Engineer: A glutamate, with a lysine on one side and a phenylalanine on the other, sits on a loop of our target, a bacterial MPN domain-containing protein. The binder facing it is a nanobody.

The target sequence is: MNVRIPKDGNGRIEGGLDIARIMRKILLRQNKLHRKKEYFWTIGLSVKNDIEYIELLTIGVLNKNNVDPVEVFNFTVAKKCKRIILCHNHPSGDTTPSLPDKHITQKIKKGAEVLNIELLDHLIICEGKEFSSFAALKLL

The starting nanobody is: QLQLVESGGGLVQAGGSMRLSCAASGSIIGYFMGWHRQAPGKQRELVAVINNSKTYYDDSVKGRFTISRDNTKNTVYLQMNSLKVEDTAVYYCARPGFLSNEKDYWGQGTQVTVSS

Co-folded model of the target and the binder:
Amino acid sequence: MNVRIPKDGNGRIEGGLDIARIMRKILLRQNKLHRKKEYFWTIGLSVKNDIEYIELLTIGVLNKNNVDPVEVFNFTVAKKCKRIILCHNHPSGDTTPSLPDKHITQKIKKGAEVLNIELLDHLIICEGKEFSSFAALKLL
Amino acid sequence: QLQLVESGGGLVQAGGSMRLSCAASGSIIGYFMGWHRQAPGKQRELVAVINNSKTYYDDSVKGRFTISRDNTKNTVYLQMNSLKVEDTAVYYCARPGFLSNEKDYWGQGTQVTVSS
């Protein structure tokens, strides 16, 4: 499902902090009951690092069985994006990557390599300002 | 151009403690900061990362090492307790990129040698 980009996220990304801030704003659009769910998004970037799309793929606890690489790359290929970022939230507020998070990321990285698409990061956000970055943690 | 300078390394006996410092030439507010290490003949590996107050540790150092930061001094610390011979390495301070295509910044490293 395509997600409307917040107005102050004008498309140009200067770093992962900008993406985390934008995605936190999208998360906070949900009411408090719905923020207790895990959401998984993909963000497609142009070669100029403009946001081309934000897509909500799944709702529910992430695992290798509920994230299909075909679904992940569908908009990426259709929009001719060569760069993607993965994002999901932890309702607990603990942004530490879990083992399932690492497994899904490696699966998607392999798919990206086959398609010549660059997986730039996987971000884990919460309602607070803390976030984690697979790139910064050297987990990509 | 950010510069990172490590200090505090040296020789220590197994079971001992040591504190490393990393001085940054500019503000570190808003950035992840980290420590990596490289033992002879091995790849550089992540030791610890801090983002604001959230910390991450490699399993091999959990409970023994503590990363912290002082934003007013633009300084990052690594407190190393219960040191083991296998902790012997050159320790590097880093400001990693948020995205995989962003530049990482590295210090020159400080040697830590743990003797049995």

Analyst: That glutamate is target E130, with residues numbered sequentially along each chain rather than by an antibody scheme. The nanobody's CDR2 loop lies against it, CDR1 meets the stretch just after it, and CDR3 reaches target G16 and L120. None of these binders has been made or assayed, so every structure and outcome is a computed prediction.

Engineer: The start is our working design, then. In CDR3, binder S100 rests on target L120 and hydrogen-bonds to its backbone through both main chain and side chain. What does S100N do?

Analyst: Predicted affinity is lower. Asparagine keeps the main-chain bond and reaches target L140, but the side-chain bond goes, and binder L99 loses touch with target D121. Serine's short hydroxyl probably sits at just the distance the target backbone requires.

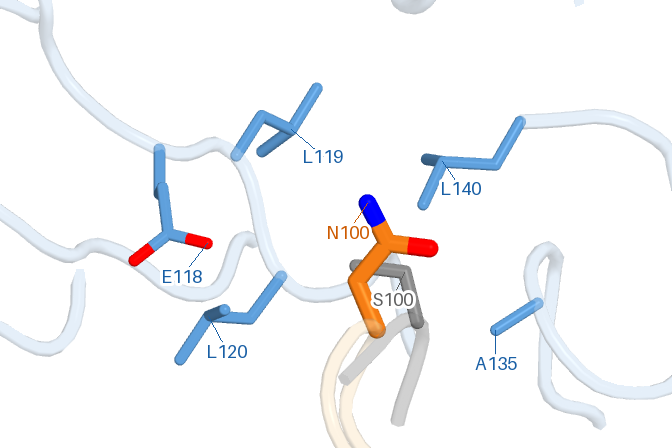
The S100N swap, with the old side chain in gray, the new one in orange, and target residues including L120 and L140 in blue. These views use one predicted model apiece and draw its polar contacts as dashes; the text counts only contacts that most of the models share.

Engineer: In CDR2, binder N51 hydrogen-bonds to the backbone of target F131. How does N51S fare?

Analyst: Predicted affinity is about the same, so asparagine stays. Serine bonds to target E130 instead. Elsewhere, binder E102 gains a bond to the backbone of target G16, while binder L99 leaves target D121. The gains and losses may simply cancel.

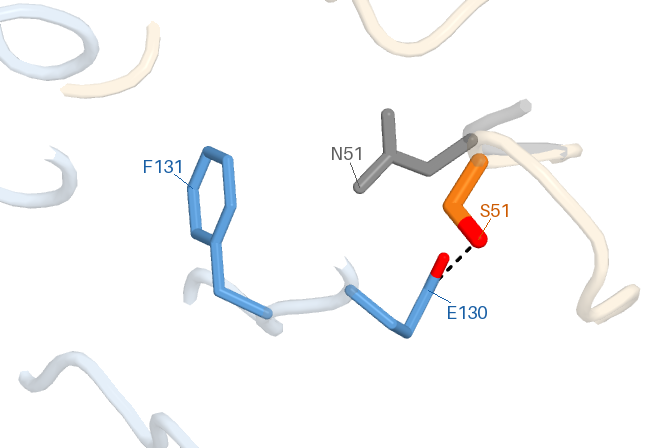
N51S beside target E130 and F131.

Engineer: Binder K54 forms a salt bridge with target D94, bonds to target T96 and leans on E130. What about K54T?

Analyst: The modelled interface holds level, and the swap is not carried forward. Threonine only grazes target T95 and E130, but binder N51 and N52 gain hydrogen bonds to that glutamate. Either these compensate, or the lysine's polar contacts are worth little in competition with water.

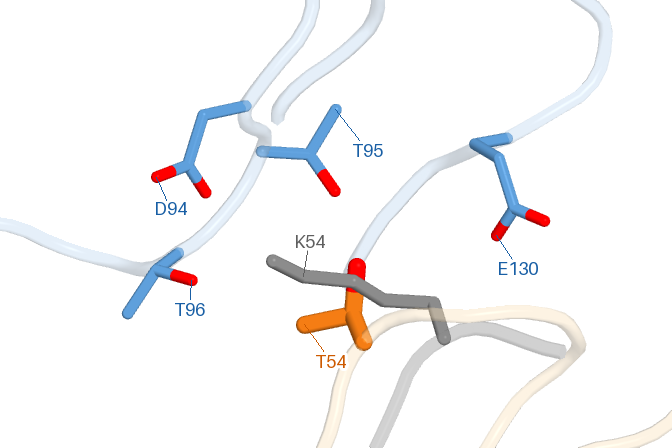
K54T with target D94, T95, T96 and E130.

Engineer: Binder L99 nestles among target G15, G16, L120 and D121. What happens with L99F?

Analyst: The modelled interface deteriorates. The ring reaches target I13 and I85 but gives up D121, and binder S100 loses its side-chain bond to the target backbone. The extra bulk seems to nudge the neighbouring residue out of position.

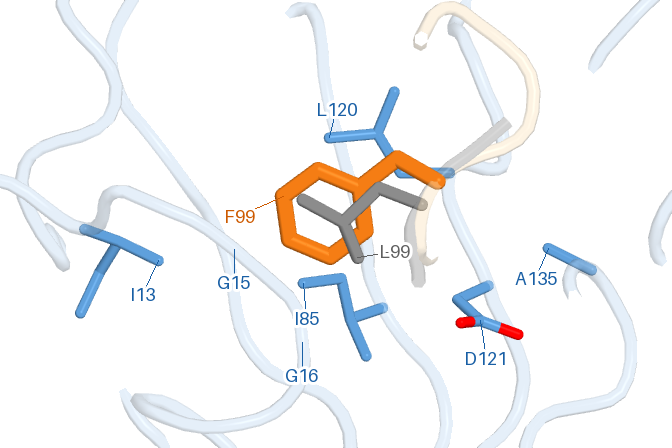
L99F among target I13, G15, G16, I85, L120 and D121.

Engineer: Next door, binder F98 lies against target G16 and L17, and its backbone bonds to target S133. And F98G?

Analyst: Predicted affinity is far lower. This variant cannot be placed reliably on the target, so there are no new contacts to read. Glycine both removes the side chain and loosens the backbone, and this swap alone cannot separate those effects.

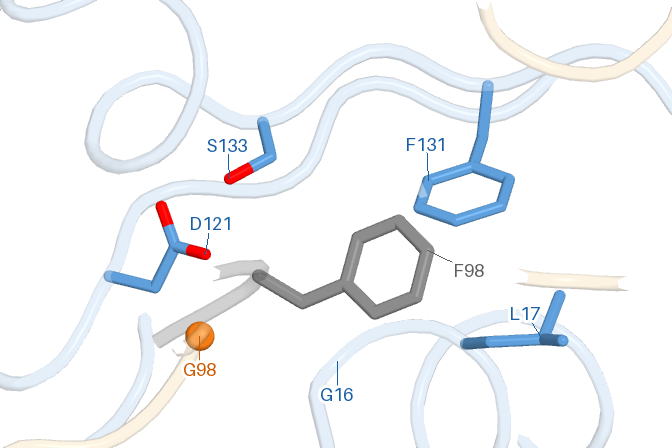
F98G near target G16, L17 and S133.

Engineer: Binder S53 hydrogen-bonds to target E130 through its backbone and its hydroxyl. How does S53Y compare?

Analyst: It has lower predicted affinity. Tyrosine lies against target K129 and E130 but makes neither bond. A bulky ring is probably a poor partner for this charged stretch of loop.

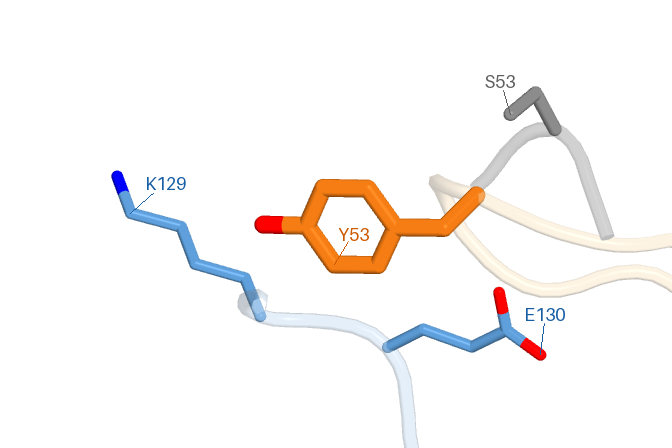
S53Y next to target K129 and E130.

Engineer: Further along CDR2, binder Y56 bonds to target T95 and presses on target L137. What does Y56A give?

Analyst: The modelled interface deteriorates sharply, leaving no trustworthy arrangement of the complex. Alanine can supply neither the ring that covers the leucine nor the hydroxyl that reaches the threonine, which suggests the tyrosine is an anchor.

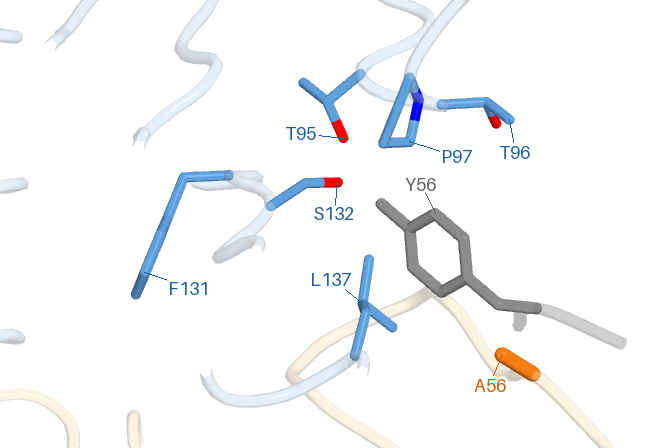
Y56A with target T95, T96, P97 and L137.

Engineer: Back to binder L99, in its niche between target G15, G16, L120 and D121. What about L99G?

Analyst: Predicted affinity is much lower, and no dependable binding geometry emerges. Glycine presumably leaves the niche empty and the loop slack. Taken with the phenylalanine variant, this suggests that leucine is close to the size the niche accepts.

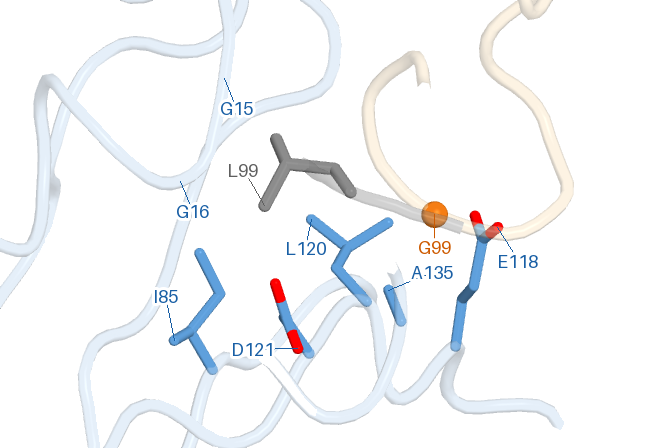
L99G amid target G15, G16, I85, L120 and D121.

Engineer: In CDR1, binder F32 covers target F131, S132, S133 and A136. What comes of F32W?

Analyst: The modelled interface deteriorates. Tryptophan picks up target L137 and lets go of S133. Binder N51 also loses its bond to target F131, and binder S53 its backbone bond to target E130, so the larger ring may be wedging CDR2 away.

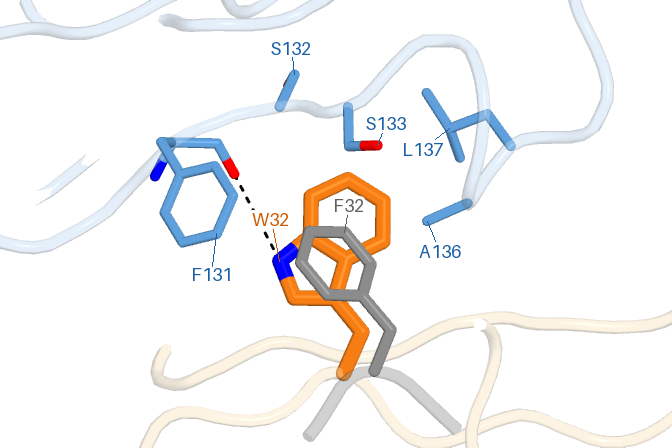
F32W against target F131, S132, S133, A136 and L137.

Engineer: Binder N101 touches target L120. How does the N101V variant do?

Analyst: Far lower predicted affinity, with no reliable placement on the target. The asparagine's modest contact doesn't explain so large an effect. Valine branches close to the backbone and might not allow the turn that CDR3 takes here.

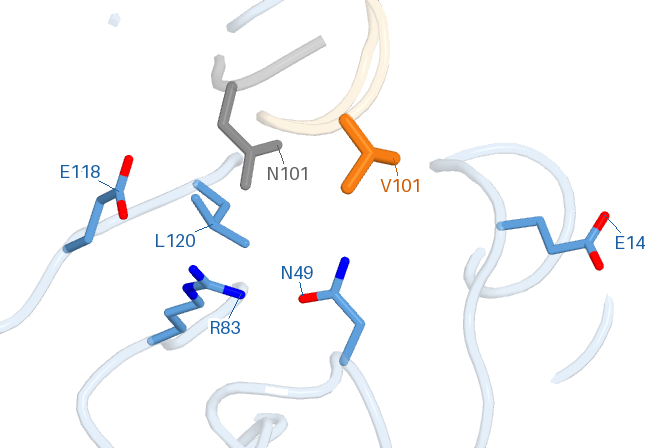
N101V laid onto the working design's pose, near target N49, R83, E118 and L120.

Engineer: Take binder S53 again, with its hydrogen bonds to target E130. What does S53K do?

Analyst: Predicted affinity is essentially unchanged, and serine stays. Despite its opposite charge, lysine only brushes the glutamate. Binder N52 bonds to it instead, and binder E102 engages target G15 and G16. Such compensation, absent with tyrosine, may be why serine's bonds can be spared here.

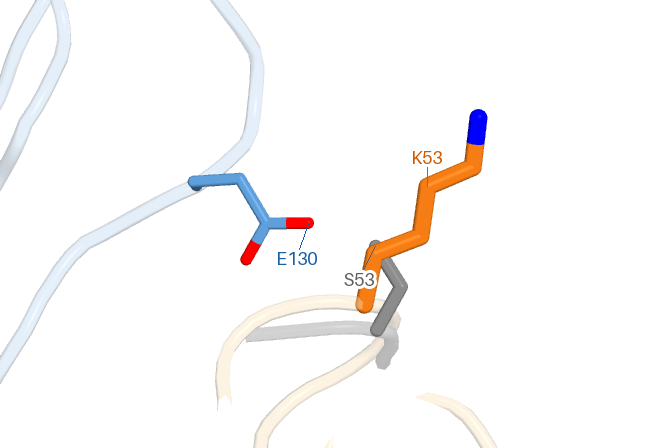
S53K beside target E130.

Engineer: Binder G97 in CDR3 makes only glancing contact with target A135 and A136. And G97Y?

Analyst: The modelled interface deteriorates severely, and the variant finds no convincing way to sit on the target. There may be no room for a ring, or the loop may need a backbone shape that glycine adopts most easily.

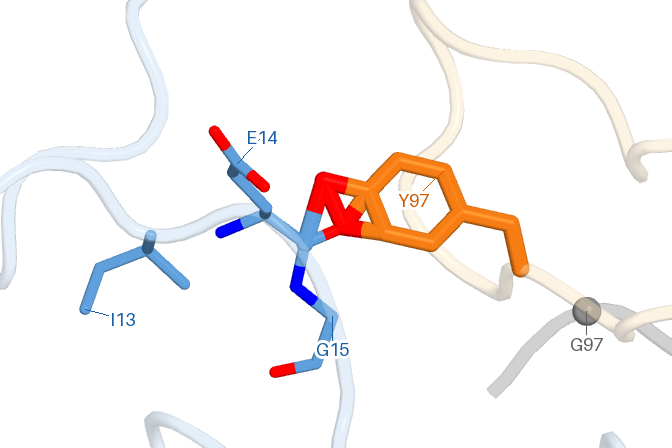
G97Y with target I13, E14 and G15.

Engineer: Binder N51 still has its bond to the backbone of target F131. What happens with N51R?

Analyst: Predicted affinity is higher, and R51 enters the working design. Arginine forms a salt bridge with target E130 and lies against F131, although binder S53 loses its backbone bond to the glutamate. Charge combined with reach probably supplies what asparagine and serine cannot.

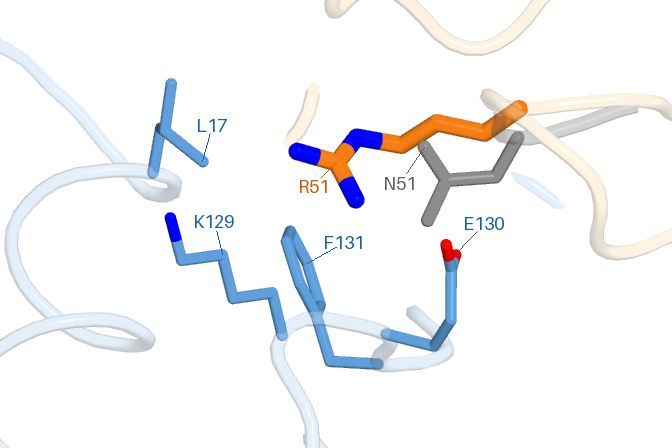
N51R near target L17, K129, E130 and F131.

Engineer: With R51 in place, binder K54 merely leans on target E130. How does K54F fare?

Analyst: The modelled interface improves, so the working design now carries R51 and F54. The ring settles on target S132 and L137, while binder Y56 gains contact with target P97 and a hydrogen bond to target K102. Covering the hydrophobic leucine, which neither lysine nor threonine does, is the likely benefit.

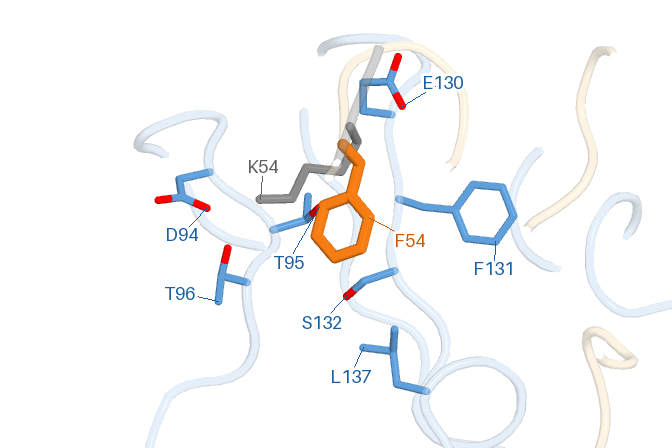
K54F with target D94, E130, S132 and L137.

Engineer: In this design, binder F98 touches target G16, L17 and F131, with its backbone bonded to target S133. What about F98A?

Analyst: This variant has higher predicted affinity, and A98 is carried forward too. Alanine keeps the contact with target G16 and the bond to S133. Binder Y31 now meets target L17, binder G97 pairs backbone to backbone with target A136, and binder R51 bonds to the backbone of target K129, though binder Y56 loses its recent gains. A smaller side chain may let the loops settle closer. Since the ring is dispensable here, glycine's earlier trouble may lie in flexibility or in having no side chain at all.

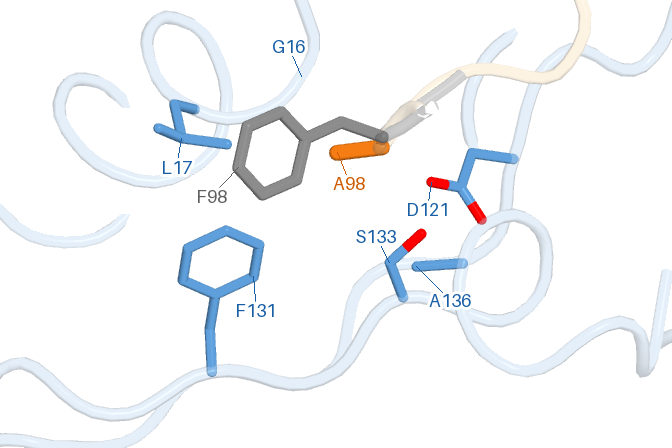
F98A among target G16, L17, F131, S133 and A136.

Engineer: Binder A98 now rests on target G16 and bonds to target S133. What does A98P do?

Analyst: There is no real change in predicted affinity, so alanine stays. Proline retains those contacts and adds target L17, but the bond between binder G97 and target A136 disappears. The added packing plausibly offsets that loss.

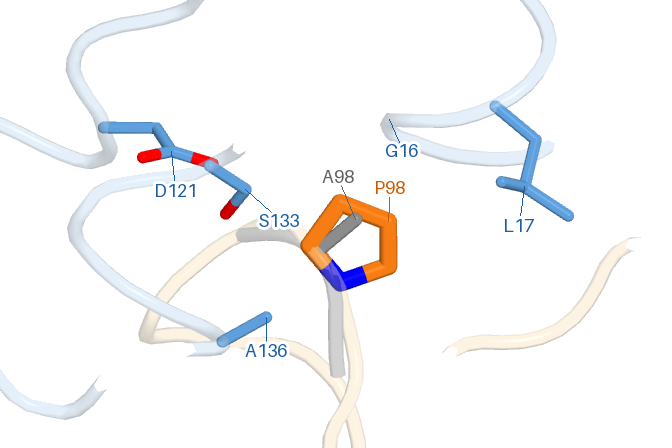
A98P near target G16, L17, S133 and A136.

Engineer: Which variant ranks highest overall?

Analyst: The one combining N51R, K54F and F98A. Its predicted affinity is far higher than the start's, and its interface is modelled with confidence.

Its sequence is: QLQLVESGGGLVQAGGSMRLSCAASGSIIGYFMGWHRQAPGKQRELVAVIRNSFTYYDDSVKGRFTISRDNTKNTVYLQMNSLKVEDTAVYYCARPGALSNEKDYWGQGTQVTVSS

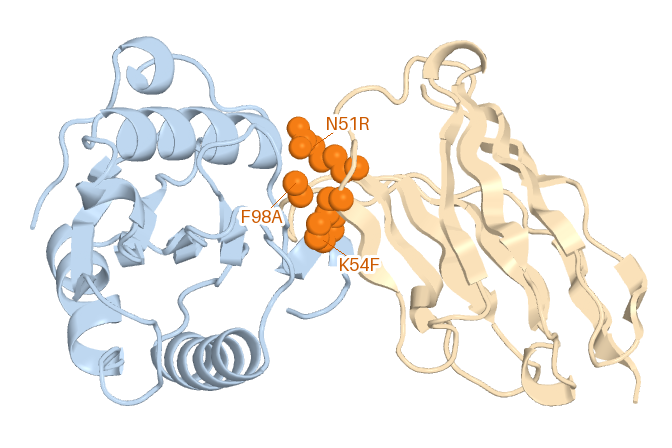
The whole final complex, with the target in pale blue, the binder in pale orange, and the side chains of binder R51, F54 and A98 as orange spheres.

Engineer: So what does this target want from a binder?

Analyst: Along the target stretch from F131 to L137, the predictions favor aromatic cover from binder F32, F54 and Y56. Beside target K129 to F131, they favor a long arginine at binder position 51, though its salt bridge to target E130 gives way to a bond with the target backbone in the final model. In CDR3, they favor glycine at 97, compact alanine or proline at 98, leucine at 99 against target G15 and G16, and serine at 100 bonding to the backbone of target L120, with asparagine at 101 alongside.

They disfavor larger rings at binder positions 32, 53, 97 and 99, glycine at 98 or 99, asparagine at 100, valine at 101, and trimming Y56 to alanine. Overall, the predictions favor side chains that cover the target's hydrophobic patches while leaving CDR3 close enough to hydrogen-bond with its backbone.